Designing a minibinder for a Sigma-E family protein

A phenylalanine stands out, with a tyrosine beside it, among the leucines and arginines of a largely helical surface. That surface belongs to our target, RNA polymerase sigma-70 factor (Sigma-E family) from Kribbella solani, and we approach it with an 84-residue minibinder of four helices. Every structure and outcome here is computed, and none has been checked by experiment.

The target: MPHLLRAAYLLCGDHHLAEDIVGTAVVRLYRSWRRVVRAEHPAAYARQVVVRTWIDGQRRSWRQEQPTADLPELSVDDRAAEVALQRADLRRLLDRLPVRQRAVLVLRFYEDLSVDDTAQLLQISSAAVKKLTQRALSNVRSHLPAGGTASVDIEEAR

The starting binder: SSDDAYARLLSSPRARLRIFRLIAAIHIAQLEGGDAGEAARRAALRSLRRILRILRRMAAEDPGDEEVRRSIARVERTLREEAR

Predicted starting complex, target first:
């Protein structure tokens, strides 16, 4: 369950929504338990149910695919940026991505799904997954802090 | 607090690995795009080297973790290609 809650949190950006999504998915998994225990990869099946539950709640936002907001206030401290991407600023960065772009980043790189597996899960074409991935990476790149002064590197060496 | 609970949830060894994998993928894509300036390229390479150091420490802590090993290989491949 902790893994599913982590995935839901990264997708929806809200811990209450993440708990609701997982709670709904657990009910769905329980009602289909025979399929779960017979599945070759039960954890992958459970992930699919969580993601589909989230998609069901996102239909309007899912179709729009609009950037949400500009975020010029991201941290510029190189060490803080790396730590922040581990924790709070990664969450903030993902929350500002359009829903479909956020989904492909999380599925492709957090869950390490292939393009084809991601496409099947999201019910879009593999070509669309590739385009969404490039848009998402470009969007995130434009908001990453640029490291690059020698004074910041001194803190890292410690 | 619920924010503290989520922070602890995301700090597990597997969650940390997957977060570093995501960050590495962002930097790799920045380098592969080819339209980044030289300063941005140097920063991405520096960040990938920092991530590699972290991943190698995680591998030393759990040598049998195939997911960590695959992540290391991906970062190393990119760093080799950028050195040419």
């Amino acid at each position: 369950m902790p893994h599913l809650l982590r995935a839901a949190y990264l997708l929806c950006g809200d811990h209450h929504l993440a708990e609701d999504i997982v709670g709904t998915a657990v009910v769905r998994l329980y009602r289909s338990w025979r399929r779960v225990v017979r599945a070759e990869h039960p954890a992958a099946y459970a992930r699919q149910v969580v993601v589909r539950t989230w998609i069901d709640g996102q239909r309007r936002s899912w179709r729009q695919e609009q950037p949400t907001a500009d975020l010029p206030e991201l941290s510029v401290d190189d060490r803080a940026a790396e730590v922040a991407l581990q924790r709070a600023d990664l969450r903030r960065l993902l929350d500002r991505l359009p829903v479909r772009q956020r989904a492909v980043l999380v599925l492709r790189f957090y869950e390490d799904l292939s393009v084809d597996d991601t496409a099947q899960l999201l019910q879009i074409s593999s070509a669309a997954v590739k385009k969404l991935t490039q848009r998402a990476l470009s969007n995130v790149r434009s908001h990453l802090p640029a490291g690059g002064t020698a004074s910041v590197d001194i803190e890292e060496a410690r | 607090s619920s924010d503290d609970a989520y922070a602890r949830l995301l700090s597990s060894p597997r969650a940390r690995l997957r977060i570093f994998r995501l960050i590495a993928a962002i930097h790799i894509a920045q380098l592969e795009g080819g339209d980044a300036g030289e300063a941005a390229r140097r920063a991405a390479l520096r960040s990938l080297r920092r991530i590699l150091r972290i991943l190698r420490r995680m591998a030393a802590e759990d040598p049998g973790d195939e997911e960590v090993r695959r992540s290391i290989a991906r970062v190393e491949r990119t760093l080799r290609e950028e050195a040419r």

Substitutions are always in the binder, and target residues are marked as such. Each variant is built on the current lead and compared with it, beginning with the starting design.

If the binder carries F20D/R21Y, does its predicted binding get stronger? Prediction: no, it weakens. Both positions lie in helix 2. F20 has no steady contact, but R21 hydrogen-bonds to the backbone of target F109 and Y110 and forms a salt bridge with target D112. The variant cannot be placed reliably. Tyrosine cannot supply that salt bridge, a plausible cause, though the new aspartate may also matter.

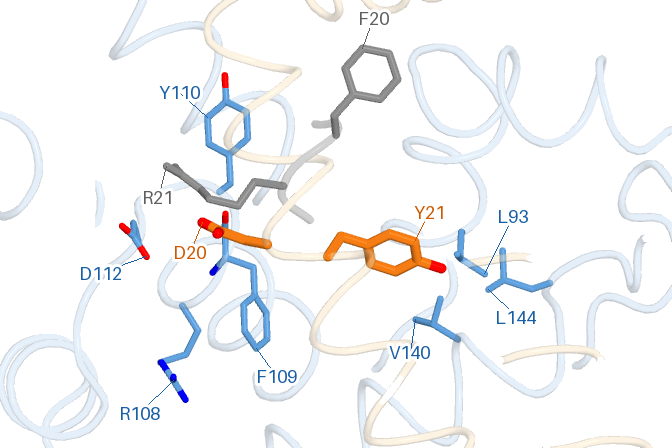
R21Y and F20D near target F109, Y110 and D112, with old side chains in gray, new ones in orange and target residues in blue. In every panel, a dashed line is a polar contact in that particular model; the description keeps to bonds found in a majority of the models.

Which direction does the predicted affinity move with L22F/D35E? Prediction: upward. In helix 2, L22 touches target L90 and F109. As the binder shifts, F22 keeps those and adds target L10, L94, L105, V106 and Y110, while loop residue E35 finds no lasting partner. The larger ring probably fills a hydrophobic pocket better, outweighing losses such as the salt bridge from binder R74 to target D112. This variant becomes the current lead.

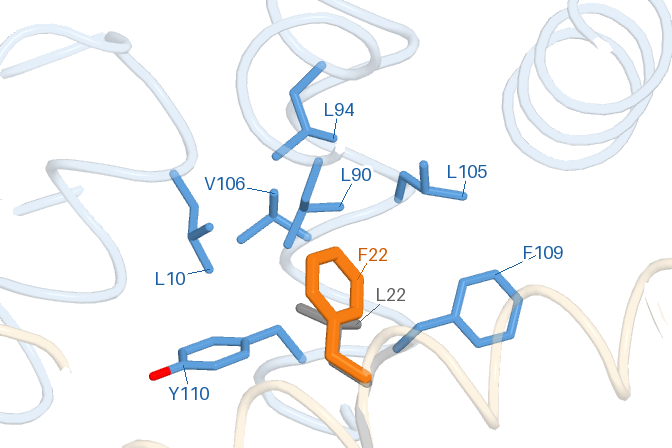
L22F among target L10, L90, L94, L105, V106, F109 and Y110.

What is the likely effect of Y6F/F22Y/I26A/A39M? Prediction: likely a large loss in binding. No dependable pose emerges. F22Y would bring a hydroxyl into the greasy pocket, I26A trims a side chain resting on target L105, and Y6F in helix 1 removes a hydroxyl from a residue that hydrogen-bonds to the backbone of target R87. A39 has no steady partner to lose. The pocket changes are reasonable suspects, but none is tested alone.

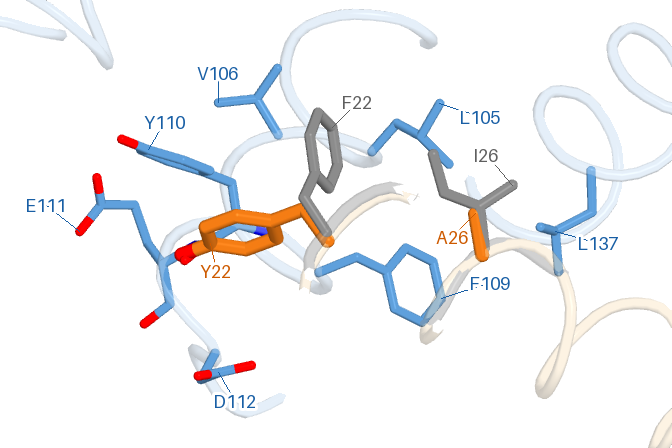
F22Y and I26A near target L105, V106, F109 and Y110.

Is the A7K/L9F/F22L/A25S variant expected to bind more tightly than the current lead? Prediction: no, binding is weaker. In helix 1, A7 only grazes target R87 and L9 lies against target L5, R6 and Y9. In helix 2, A25 meets target F109. With the variant's position uncertain, we can only infer that giving up the F22 ring contributes.

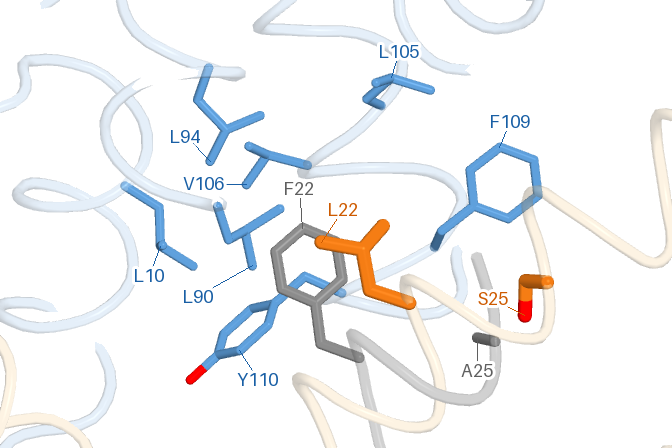
F22L and A25S beside target L90, L105, F109 and Y110.

Does A5Y/A39K/R42S leave predicted binding better or worse? Prediction: neither, it looks about equal. Tyrosine at position 5 touches target H15 just as alanine does, and positions 39 and 42 in helix 3 have no steady partner before or after. A shift costs the contacts from binder Y6 to target R87 and binder R18 to target H3, apparently at little price. We keep the current lead.

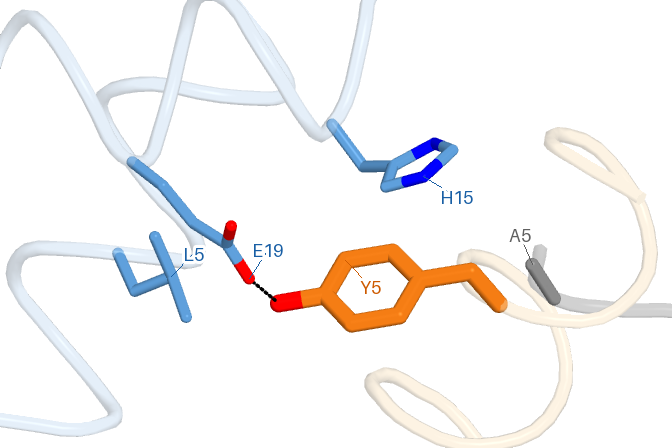
A5Y near target L5, H15 and E19.

How does modelled binding shift, if at all, with S47R/R50T? Prediction: it holds roughly steady. In helix 3, R50 gives up its salt bridge and hydrogen bond with target E82, and T50 settles against target A81. S47 merely brushes target L85, and R47 finds no stable partner. The salt bridge seems dispensable, perhaps because exposed charge pairs compete with water. Neither substitution is kept from this variant.

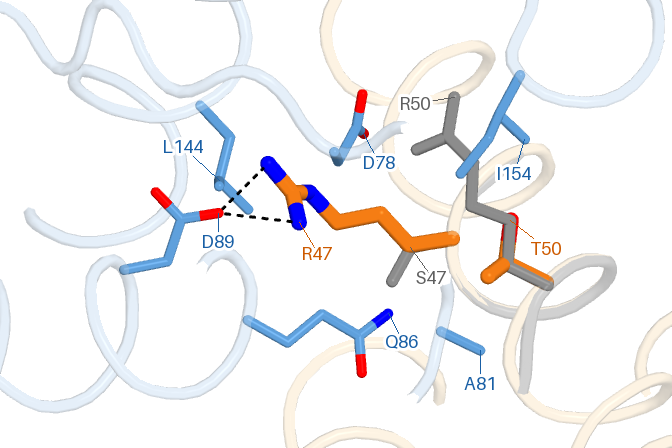
R50T and S47R near target D78, A81 and Q86.

If the binder carries Y6E/F22L, does its predicted binding get stronger? Prediction: no, it weakens. E6 hydrogen-bonds to target Y9 but loses the tyrosine's hold on target R87. L22 retreats to target L90 and F109, leaving the rest of the pocket untouched. New backbone hydrogen bonds elsewhere do not seem to repay the loss of these aromatic rings.

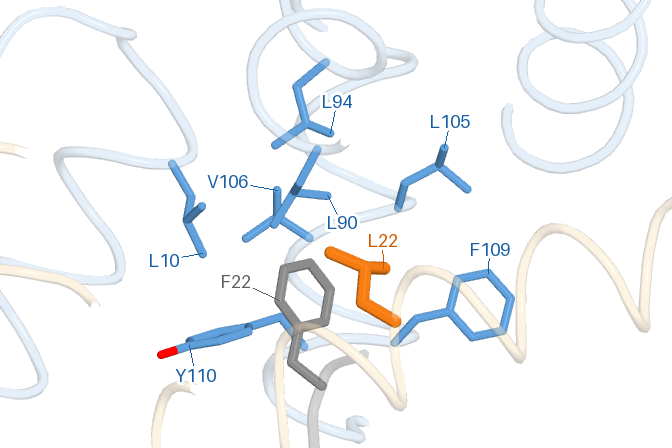
F22L among target L10, L90, L94, L105, V106, F109 and Y110.

Which direction does the predicted affinity move with R18A/H27L? Prediction: sharply downward. Both sit in helix 2, where R18 hydrogen-bonds to target H3 and H27 has no steady contact. The variant has no trustworthy placement. Alanine cannot make that side-chain bond, but so small a loss hardly explains so large a fall, and we cannot separate the substitutions.

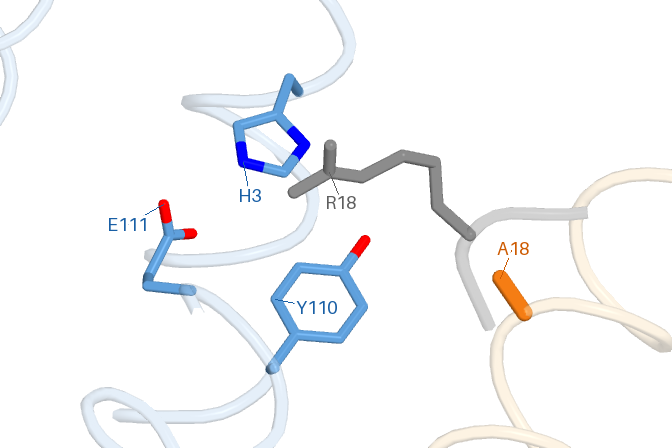
R18A near target H3, Y110 and E111.

What is the likely effect of L9V/R50T? Prediction: likely a gain in binding. The smaller V9 keeps target R6 but lets go of target L5 and Y9. T50 leaves target E82 for target V76 and D77, hydrogen-bonding to the backbone of the former. In the shifted pose, binder F20 and I23 also reach target V76. Since R50T brought no gain alongside S47R, the benefit may depend on V9 or on this repacking. Both substitutions join the current lead.

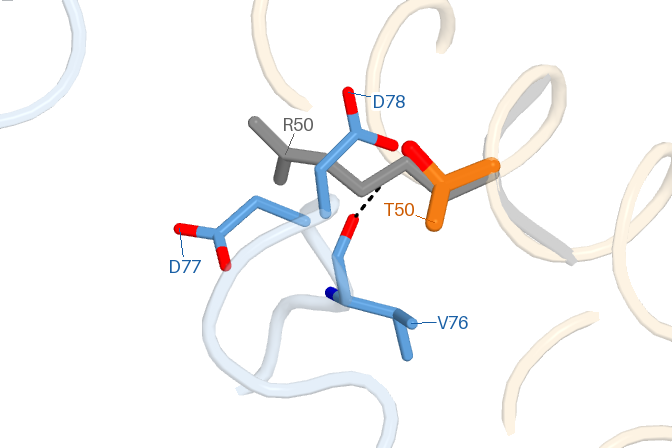
R50T beside target V76, D77 and D78.

Is the A15M/R16A/R21K/F22M variant expected to bind more tightly than the current lead? Prediction: no, binding is far weaker. All these positions in helix 2 make contacts in the current lead: A15 with target R6, R16 with target V83, R21 with the backbone of target Y110, and F22 with the pocket. The variant's pose is unresolved. Flexible methionine may be a poor stand-in for a flat ring, though any of the changes could contribute.

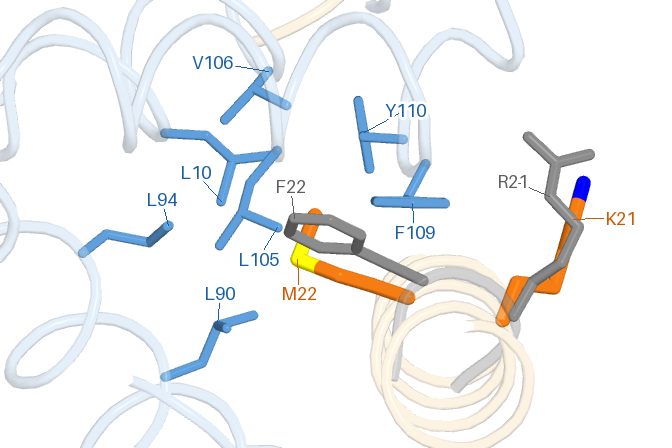
F22M and R21K near target L90, L105, F109 and Y110.

Does R18A/I23A leave predicted binding better or worse? Prediction: much worse. R18 bonds to target H3 and leans on target Y110, although it sits near the like charge of target R6. I23, also in helix 2, covers target L74 and V76. Shortening both leaves no convincing pose. Lost hydrophobic bulk at 23 is one possible reason, and the share due to R18A is unclear.

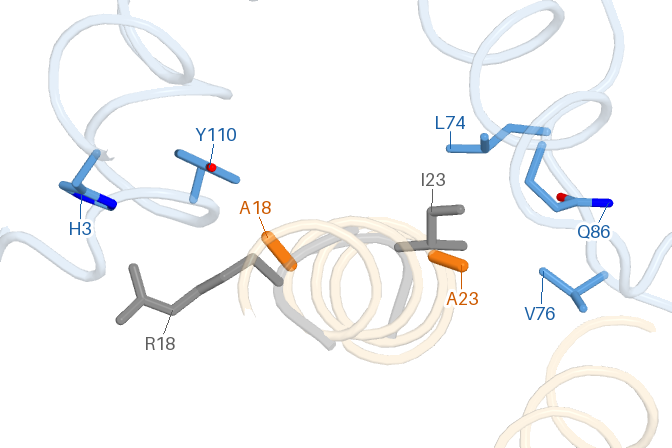
R18A and I23A near target H3, L74, V76 and Y110.

How does modelled binding shift, if at all, with R16Y/F22L? Prediction: it shifts steeply downward. R16 rests on target V83 and F22 occupies the pocket, and without them the binder cannot be positioned with confidence. Every replacement of F22 so far accompanies a predicted loss, which suggests the ring matters, although other substitutions always come with it.

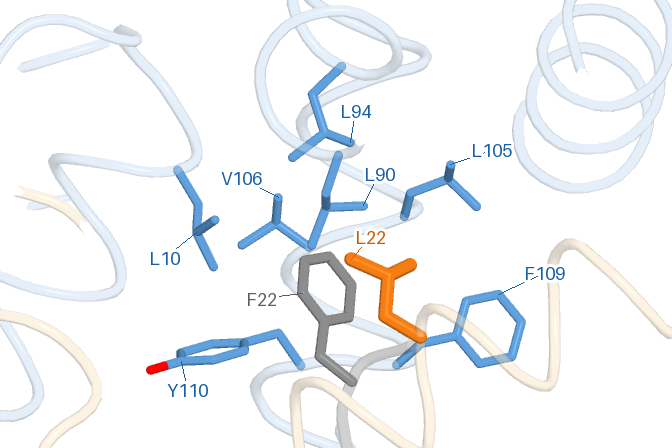
F22L against target L10, L90, L105, V106, F109 and Y110.

If the binder carries A5E/L10F/A25S/Q30I, does its predicted binding get stronger? Prediction: yes, it does. In helix 1, E5 reaches target H15, while F10 keeps target R6 and trades target R87 for target Y9 and L10. In helix 2, S25 stays on target F109, and I30 gives up a backbone hydrogen bond to target L137 but adds target V140 to its packing on target L137 and R141. Better hydrophobic coverage at 10 and 30 is a plausible explanation, even as the contacts with target L74 and V76 disappear. The whole set is carried forward.

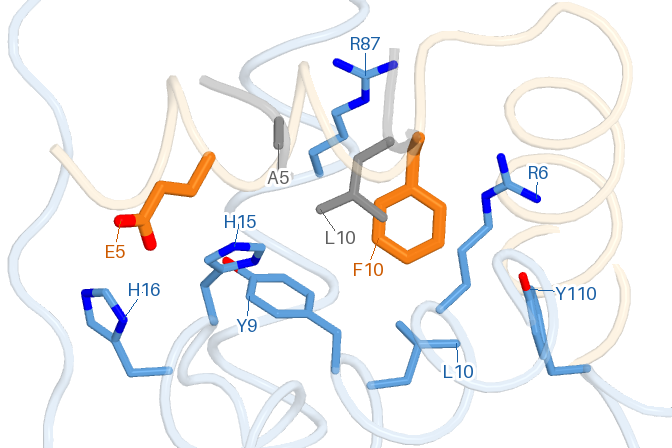
L10F and A5E near target R6, Y9, L10 and H15.

Which direction does the predicted affinity move with A44F/I54L? Prediction: downward. In helix 3, A44 hardly reaches target L144, whereas F44 presses on target R141 and L144. Yet binder H27 loses target L144, and binder A39 and A40 lose target P145. I54 rests on target V83, while L54 only skims target E82. The new ring may displace its neighbours, so added bulk need not mean a better fit.

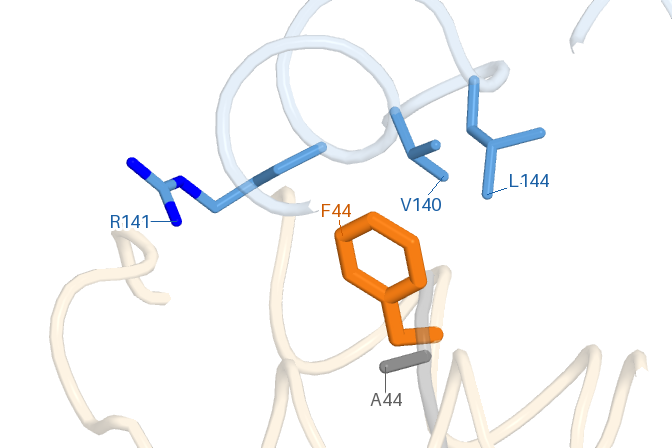
A44F beside target V140, R141 and L144.

What is the likely effect of Y6F/A15G/L45V? Prediction: likely a gain in binding. F6 retains target Y9 and R87 and adds target R91. G15 all but releases target R6, and position 45 in helix 3 stays out of contact. As the pose adjusts, binder S12 hydrogen-bonds to target R6 and binder F10 reaches target Y110. Glycine may make room for this, but nothing isolates it. Y6F also appeared in a variant that fared badly, so its company probably matters. This becomes the current lead.

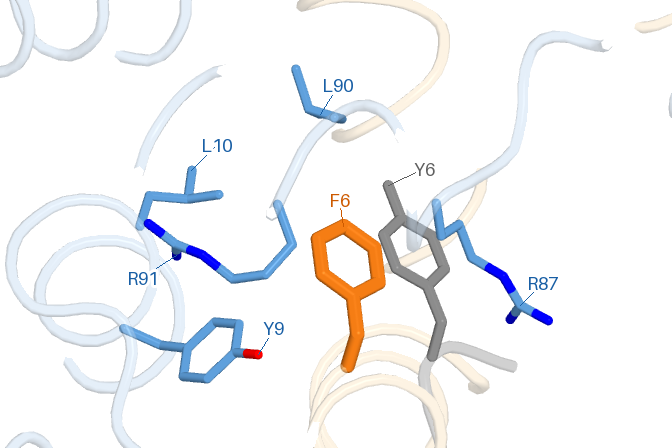
Y6F among target Y9, L10, R87, L90 and R91.

Is the D4E/R18A variant expected to bind more tightly than the current lead? Prediction: no, binding is essentially unchanged. Position 4 in helix 1 has no steady contact either way. A18 loses the hydrogen bond to the backbone of target Y110 but still touches that residue. The arginine thus looks dispensable here, so the earlier losses with R18A may reflect H27L and I23A, or a greater need for R18 in those designs. The current lead stays.

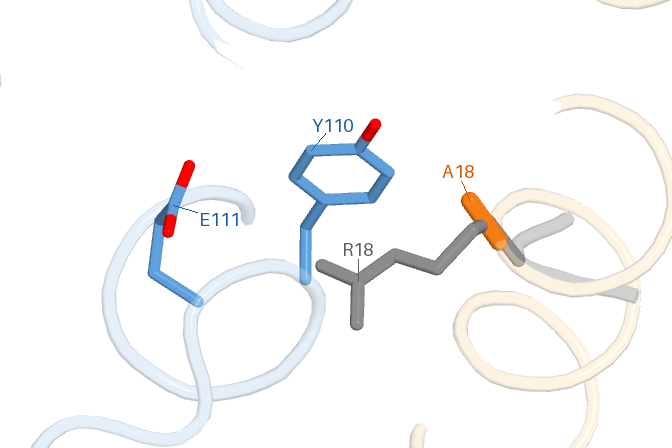
R18A beside target Y110 and E111.

The best design is therefore the Y6F/A15G/L45V variant, which also inherits L22F/D35E, L9V/R50T and A5E/L10F/A25S/Q30I. It is predicted to bind far better than the starting design, with a confidently modelled interface.

Its sequence: SSDDEFARVFSSPRGRLRIFRFIASIHIAILEGGEAGEAARRAAVRSLRTILRILRRMAAEDPGDEEVRRSIARVERTLREEAR

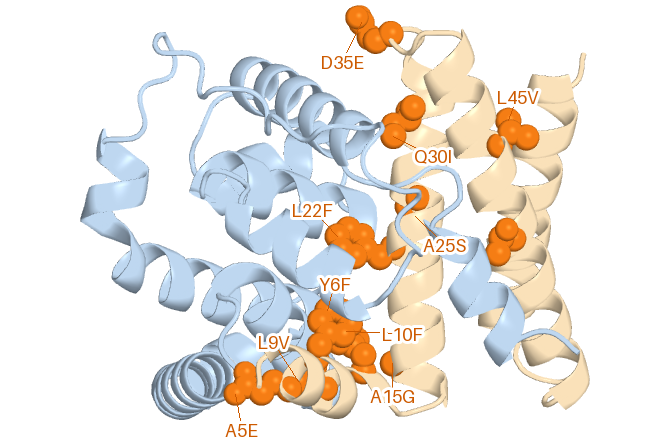
The whole final complex, with the target in pale blue, the binder in pale orange and side chains that differ from the start as orange spheres.

What does this target want from a binder? The predictions favor, above all, phenylalanine at binder position 22, in the pocket formed by target L10, L90, L105, V106, F109 and Y110. Around it, helix 2 supplies branched hydrophobic side chains: I19 on target L90, I23 on target L85, and I26 and I30 toward target V140. Small residues at 25 and 29 sit against target F109. On helix 1, the favored designs set phenylalanines at 6 and 10 against target Y9, with valine at 9 beside target R6. At the polar edge, binder R21 pairs with target D112 and binder S12 with target R6, while long charged side chains at 18 and 50 appear optional.

The predictions argue against leucine, methionine or tyrosine at 22, alanine at 23 or 26, replacing R16, R21 or H27, and a bulky ring at 44. Each of those changes came with others, so treat them as cautions rather than isolated effects.